Side-chain chemistry at an antibody interface with a Penicillium PiggyBac-derived protein

A surface that mixes charged and nonpolar groups asks a binder to cover the greasy patches without leaving buried charges unpaired. The site considered here, on a PiggyBac transposable element-derived protein domain-containing protein from Penicillium, posed this problem to an antibody Fv: arginines, lysines and a glutamate lay among prolines, tyrosines and aliphatic side chains. Binding was never measured, and every structure and outcome described is a computed prediction.

The target sequence, possibly one domain of the protein, was: MEKKSTTDVFMSIPPEDALEIARGRKTNVYRSYPLPATVRRIWFYTTAPLQFIEYVVCISHNELESNTGAKQSTYGYNIHQVWMLKHPIYLHQAISRGILKAPPRKYCWATQSFLDSCPFYRQYPVRGPKEIVW

The starting Fv was: VH: EVQLVQSGAEVKKPGSSVKVSCKASGGSSDPVIYSWVRQAPGQGLEWMGGILPSYDGTNYAQKFQGRVTITADESTSTAYMELSSLRSEDTAVYYCAREVLTVRLIDSWGQGTLVTVSS VL: NFMLTQPHSVSESPGKTVTISCTRSSGNIGYAFVYWYQQRPGSAPTTVIYRNNKRPSGVPDRFSGSIDSSSNSASLTISGLKTEDEADYYCQSEDPELDAEVFGGGTKLTVL

In silico complex, binder last:
């Protein structure tokens, strides 16, 4: 049985939004569904045309916000640290290595074996404090 | 376009050290890595190491571990490479390069600095 | 921990197409980006291909890059060769275990 994390999830994001996060222009992620309260990190699968895992962000859970966006997103997550993978993981690699079954529809839990082999704190810190924020 | 301007040519004796500077014409809003690559006469390119200044994180080629120190000053957009215990085989042109991390592209190379190590 | 092997030299006539190979000795070439640099005599290198197959602004579209997983190699292809393409060409990739950059030995392109 594969052990799942309780702190790290995968989530899809468009390339333009991922870039805005890396540049510090987007500091919050909003979704119409809640993440479990234990989630501390989101590993972003960047959708077509890129189709790879490239960023991992450290989050804190915001309170519900007033409805903004197309479906009136109600769950916000503040990004206080951004890490960029030294070596992006293409979708085909992620599937063949058992990291992902498919592009995430909402979110899915990262396996502990993935996190052991690819710890977020060994990646490039690109935004936020230089210290590891667990 | 950003320009990288390196310090001038140097002639050094074996056993001494050299420190080469690389100044960028401007900063970047994106994270950048400064890399150092050398080229001995008639030879190919050889990576020496690099620095992500805001992280204070360095990586060095195993061959140069213990002899090379790469530093950066964000306030002046300047990277430095210091190579110690020089030998004649360290005679080379030393290049700096700037990589914009969000696109993973070296967008600028310095003009090169010739370091000659002779007795 | 690995080598990138390039032919020492290649030559081809103006207007023709040349392909320069870059073979990775160990590890999967598709698991790290491949870059290509052009260096004219007496000049600093310039980037002609990044992230396997992307061209920086100002690089003509007759330059292209590709990856072949079956041969564990990358290729730089230059079509419509011009005399100004005469230069040394280097591939480069990353060692994900050592977090190190590795250059190929370089290929001298002669256009005759």

Residues were numbered sequentially along each chain, not by an antibody convention. Each variant was compared with the parent sequence, meaning the best design up to that point, and its changes were carried forward only where stated.

The first variant changed heavy-chain arginine 104 to glutamate and light-chain proline 96 to glutamine. The arginine had formed a salt bridge with target Glu54, lain against Met84 and Pro88, and hydrogen-bonded to the backbone of Leu85 and Lys86; the proline had rested on target His87. The calculation strongly disfavored the pair and gave no reliable binding geometry. Placing an acid opposite Glu54 was a likely cause, although the two changes were not separated.

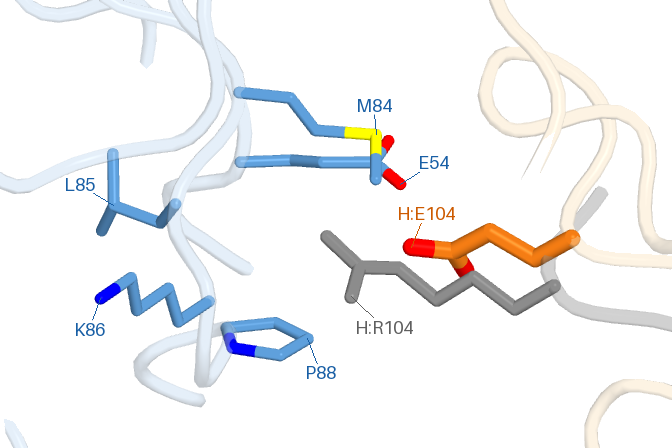
Heavy-chain arginine 104 (gray) to glutamate (orange), with target Glu54, Met84, Leu85, Lys86 and Pro88 in blue. Only one of the repeated predictions is pictured each time, with dashes for its possible hydrogen bonds; the discussion ignores those that don't recur across predictions.

Heavy-chain leucine 52 to phenylalanine was paired with light-chain glycine 30 to alanine. The leucine had contacted target Tyr124 and Pro125, while the glycine had grazed target Tyr90 and Gln93. The modelled interaction was essentially unchanged. Phenylalanine met the same partners as leucine, suggesting that its extra bulk added little.

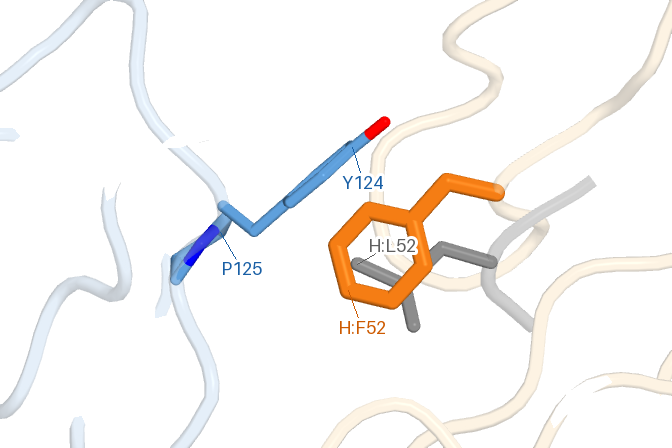
Heavy-chain leucine 52 to phenylalanine, with target Tyr124 and Pro125.

Heavy-chain glycine 57 to isoleucine and light-chain alanine 32 to tyrosine replaced two small residues that had lacked consistent target contact. This variant was computed to be favorable and became the parent sequence. The isoleucine reached target Pro125 and the tyrosine target His87, although heavy-chain Leu52 left target Tyr124. Either larger side chain, or both, may have helped by covering more surface.

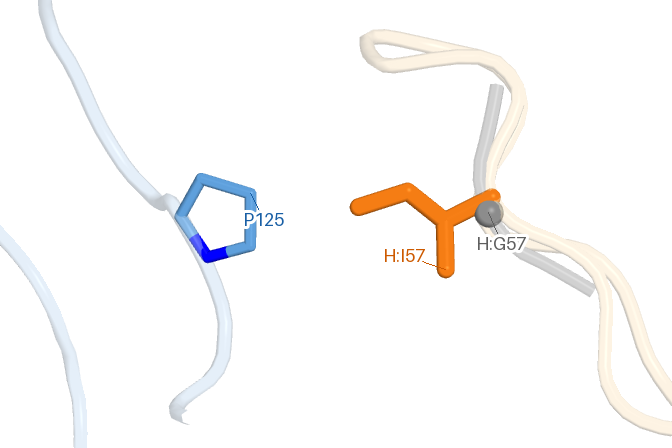
Heavy-chain glycine 57 to isoleucine, with target Pro125.

The next variant changed heavy-chain isoleucine 33 to leucine and light-chain aspartate 99 to glycine. The former had lain against target Tyr124, and the latter had formed a salt bridge with target Lys86. The modelled interaction got weaker. Leucine only brushed Tyr124 and glycine could not pair with the lysine, so either loss could have been responsible.

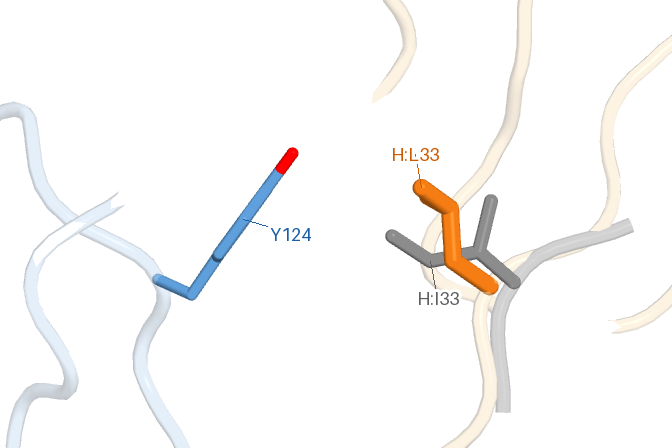
Heavy-chain isoleucine 33 to leucine, with target Tyr124.

Light-chain arginine 51 to lysine altered a CDR-L2 residue in marginal contact with target Phe52. The change was favored by the calculation and was carried forward. The lysine itself made no lasting contact. Elsewhere, heavy-chain Asp30 switched its salt bridge from target Arg23 to Arg127, and heavy-chain Thr102 met target Val126. The local contacts did not explain the gain.

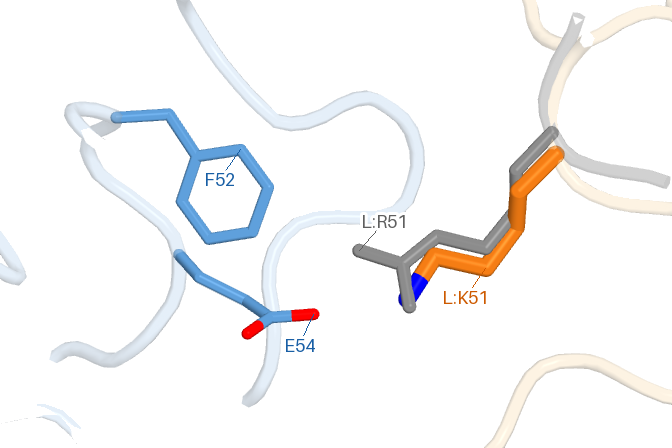
Light-chain arginine 51 to lysine, with target Phe52 and Glu54.

Heavy-chain serine 54 to aspartate followed, at a position that by then only skimmed target Lys130. It was computed to be neutral. The aspartate remained just as peripheral and formed no salt bridge, probably explaining why the opposite charges brought no benefit.

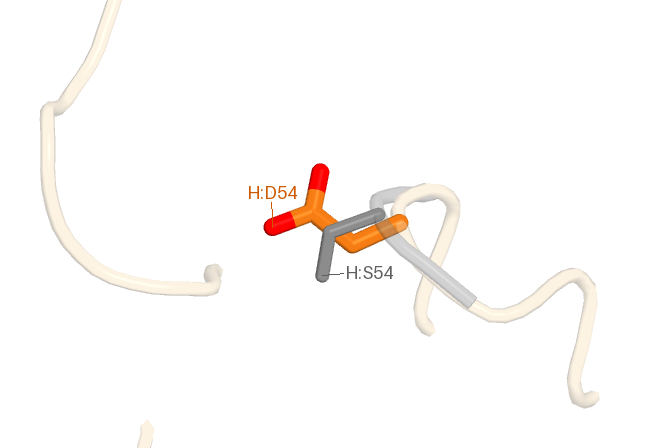
Heavy-chain serine 54 to aspartate, with no target residue near enough to be drawn.

The same change was then combined with heavy-chain arginine 104 to valine, at the residue that engaged target Glu54 and the stretch from Met84 to Pro88. The result was computed to be highly unfavorable, and the Fv could not be placed with confidence. Since the aspartate alone had been neutral, the loss of arginine was the probable cause. Valine offered neither its charge, its reach nor its side-chain hydrogen bonds.

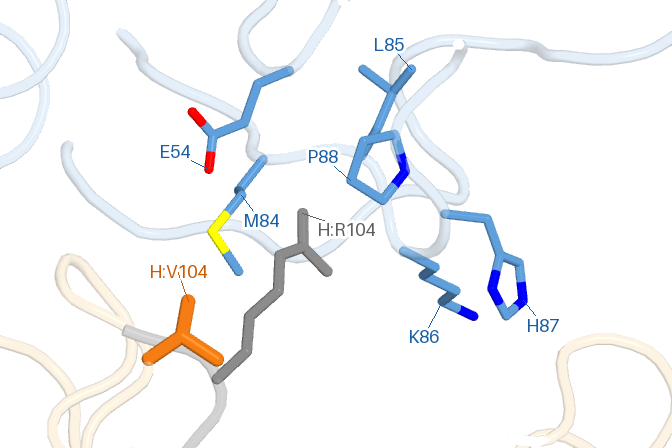
Heavy-chain arginine 104 to valine, with target Glu54 and Met84 through Pro88.

Light-chain tyrosine 31 to histidine exchanged the ring that lay against target Gln93. The calculation showed no real preference. Histidine kept that contact and added a hydrogen bond to the glutamine, which may merely have replaced bonds to water.

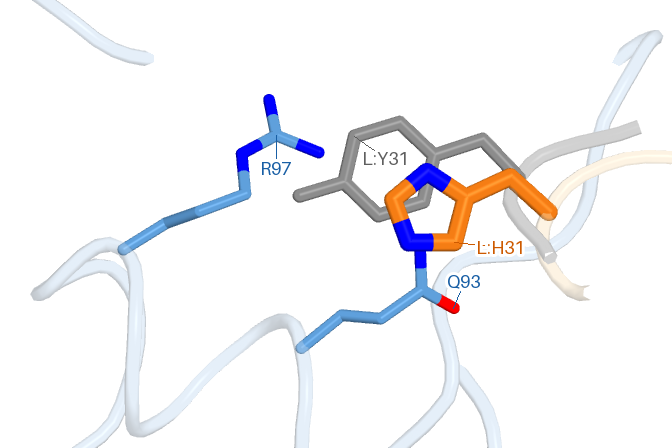
Light-chain tyrosine 31 to histidine, with target Gln93 and Arg97.

In CDR-H2, heavy-chain serine 54 and tyrosine 55 were both changed to threonine. The serine had grazed target Lys130, while the tyrosine had covered target Pro125, Val126 and Lys130 and hydrogen-bonded to the backbone of Arg127 and Gly128. This variant was disfavored by the calculation. Heavy-chain Thr54 gained a backbone hydrogen bond to target Lys130, but its neighbor Thr55 retained only the Pro125 contact. Threonine was presumably too short to span the tyrosine's partners.

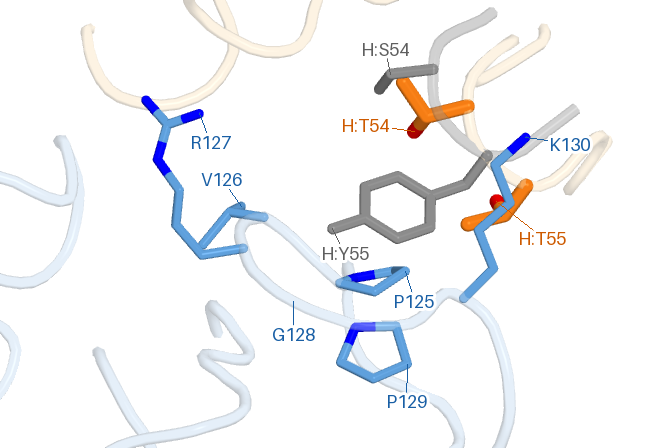
Heavy-chain serine 54 and tyrosine 55 to threonine, with target Pro125 through Lys130.

Another variant combined heavy-chain threonine 102 to methionine, heavy-chain arginine 104 to valine and light-chain proline 96 to threonine. On the target, these residues had respectively touched Val126, held the network around Glu54, and brushed His87. The modelled interaction got much weaker, with no dependable arrangement of the complex. This was consistent with the earlier arginine replacements, though the other changes may have contributed.

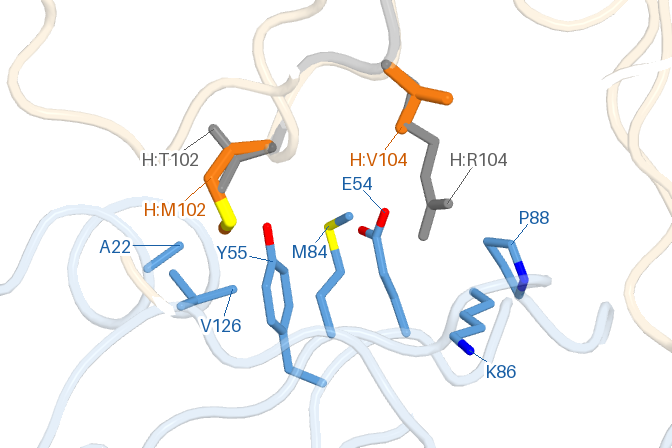
Heavy-chain threonine 102 to methionine and arginine 104 to valine, overlaid on the parent pose, with target residues including Ala22, Glu54, Met84 and Val126.

Heavy-chain serine 28 to threonine, heavy-chain threonine 102 to leucine and light-chain glutamate 94 to aspartate came next. The serine had lacked a regular partner, the threonine had touched target Val126, and the glutamate had lain against target His87 and hydrogen-bonded to it. The calculation favored this variant, and all three changes entered the parent sequence. Heavy-chain Leu102 spanned target Val126 and the helical residues Leu19 and Ala22, while heavy-chain Thr28 stayed free and light-chain Asp94 touched His87 without the hydrogen bond. Heavy-chain Asp30 returned from target Arg127 to Arg23, and heavy-chain Ser29 and Pro31 lost their contacts. Fuller coverage of the nonpolar patch was a plausible reason, but the leucine was not tested alone.

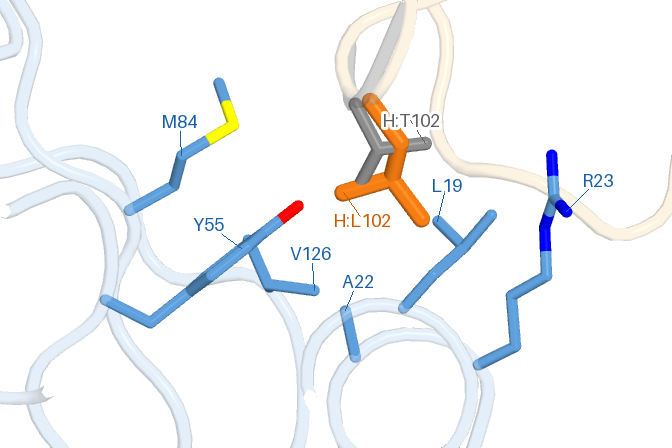
Heavy-chain threonine 102 to leucine, with target residues including Leu19, Ala22 and Val126.

Heavy-chain leucine 102 to proline, at that same patch, was joined by light-chain glycine 30 to aspartate and tyrosine 31 to glutamate. The glycine had made a backbone hydrogen bond to target Gln93, and the tyrosine had rested on target Gln93 and Arg97. The combination was computed to be very unfavorable. Proline shifted to target Ala22, Arg23 and Tyr55, the aspartate only grazed target Tyr90 and His92, and the glutamate bonded to Gln93 but lost Arg97. Contacts also rearranged in other loops, so a distorted CDR-H3 was only one possible cause.

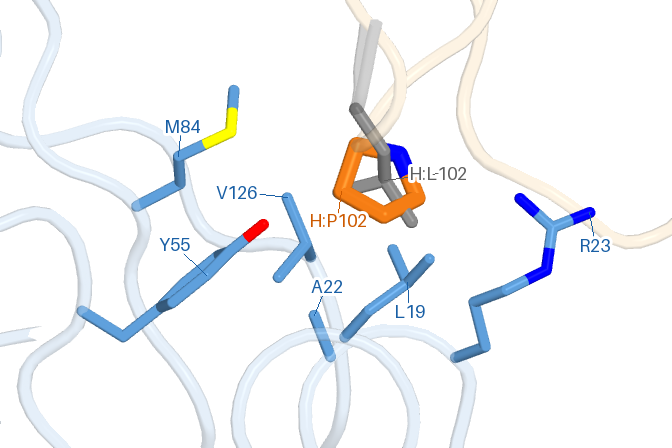
Heavy-chain leucine 102 to proline, with target Leu19, Ala22, Arg23, Tyr55, Met84 and Val126.

A further variant changed heavy-chain aspartate 30 to glutamate, heavy-chain leucine 101 to phenylalanine and light-chain tyrosine 31 to histidine. Their target partners had been Arg23 for the aspartate, Met84 and Tyr124 for the leucine, and Gln93 and Arg97 for the tyrosine. The modelled interaction became far weaker, and no trustworthy pose emerged. Because the histidine had been tolerated in an earlier parent, suspicion fell on the heavy chain, where the ring may have caused crowding or the longer acid misplaced its charge.

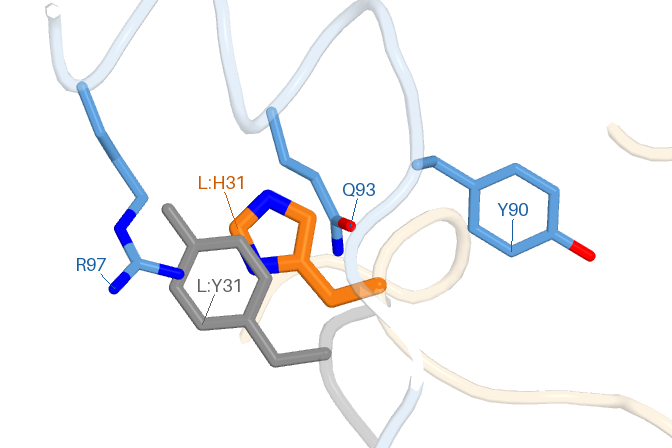
Light-chain tyrosine 31 to histidine, with target Tyr90, Gln93 and Arg97.

Three heavy-chain changes were then made together: tyrosine 55 to threonine, leucine 101 to isoleucine and leucine 102 to aspartate. On the target, the tyrosine had lain along the segment from Pro125 to Lys130, the first leucine on Met84 and Tyr124, and the second on Leu19, Ala22 and Val126. The calculation disfavored the set. Threonine made only glancing contacts, isoleucine lost Met84, and several contacts elsewhere disappeared. The aspartate formed salt bridges with target Arg23 and Arg127, which apparently did not make up for the combined losses.

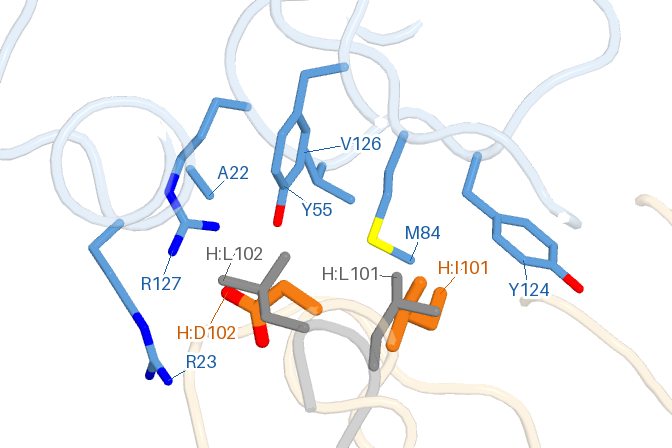
Heavy-chain leucine 101 to isoleucine and leucine 102 to aspartate, with target residues including Arg23, Met84, Tyr124 and Arg127.

Heavy-chain leucine 52 to histidine replaced a side chain resting on target Pro125. The modelled interaction stayed about as strong. Histidine kept the contact and hydrogen-bonded to the proline's backbone. Together with the phenylalanine result, this suggested a position tolerant of different side chains able to cover the proline.

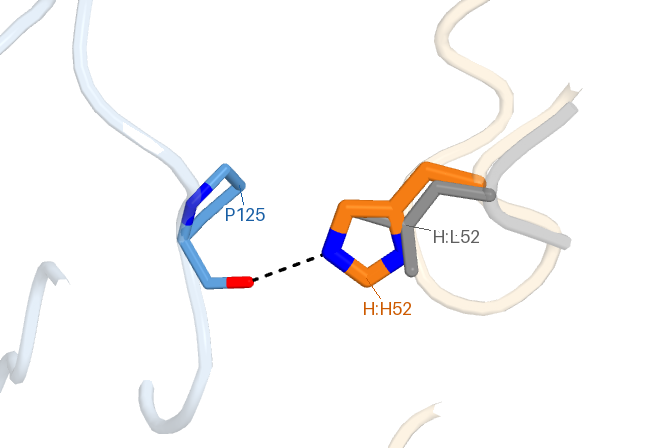
Heavy-chain leucine 52 to histidine, with target Pro125.

Light-chain glycine 30 to alanine and tyrosine 32 to phenylalanine involved, respectively, the backbone hydrogen bond to target Gln93 and the ring against target His87. The pair was neither favored nor disfavored by the calculation. Both contacts survived, although light-chain Phe33 lost target Tyr90. The tyrosine hydroxyl therefore appeared dispensable.

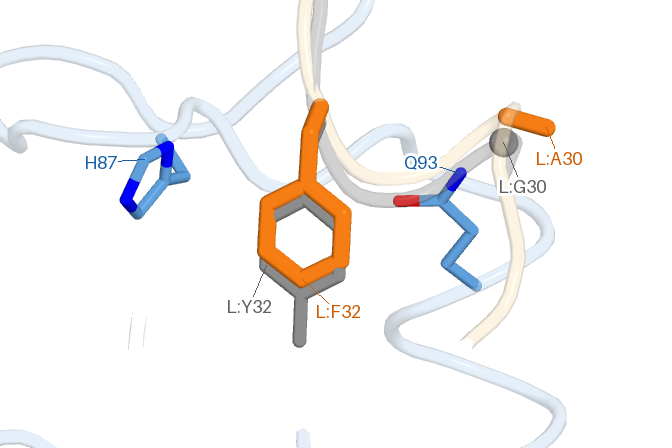
Light-chain glycine 30 to alanine and tyrosine 32 to phenylalanine, with target His87 and Gln93.

The best design overall carried heavy-chain Thr28, Ile57 and Leu102 with light-chain Tyr32, Lys51 and Asp94. It was computed to be far more favorable than the starting Fv, and its interface was predicted with confidence.

Its sequence was: VH: EVQLVQSGAEVKKPGSSVKVSCKASGGTSDPVIYSWVRQAPGQGLEWMGGILPSYDITNYAQKFQGRVTITADESTSTAYMELSSLRSEDTAVYYCAREVLLVRLIDSWGQGTLVTVSS VL: NFMLTQPHSVSESPGKTVTISCTRSSGNIGYYFVYWYQQRPGSAPTTVIYKNNKRPSGVPDRFSGSIDSSSNSASLTISGLKTEDEADYYCQSDDPELDAEVFGGGTKLTVL

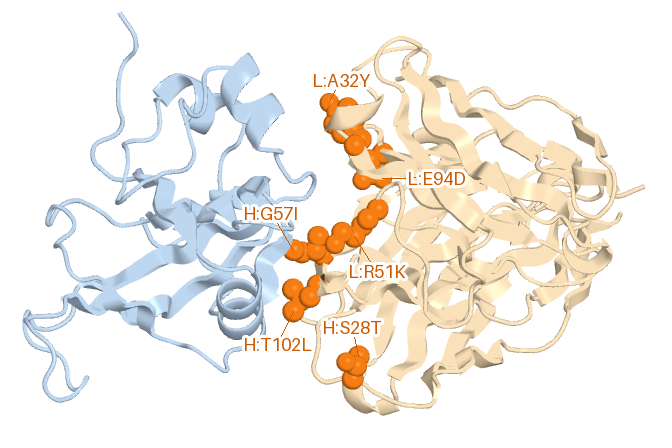
The final complex, with the target in pale blue, the Fv in pale orange and side chains differing from the start as orange spheres.

Above all, the predictions favored arginine at heavy-chain 104, pairing with target Glu54 and bonding to the nearby loop backbone. Around it they favored heavy-chain Tyr55 along target Pro125 to Lys130, and leucines at heavy-chain 101 and 102 over the nonpolar surface formed by target Leu19, Ala22, Met84, Tyr124 and Val126. The preferred designs also had isoleucines at heavy-chain 33 and 57, an aromatic ring at light-chain 32 against target His87, and an acid at light-chain 99 beside target Lys86. These preferences rested largely on grouped changes, whereas lysine at light-chain 51 was favored alone, for unclear reasons. Heavy-chain 52 and 54 and light-chain 31 tolerated some substitution, but added hydrogen bonds brought no evident gain. The predictions argued against variants that removed the central arginine, shortened heavy-chain Tyr55, enlarged heavy-chain Leu101, or put proline or an acid at heavy-chain 102.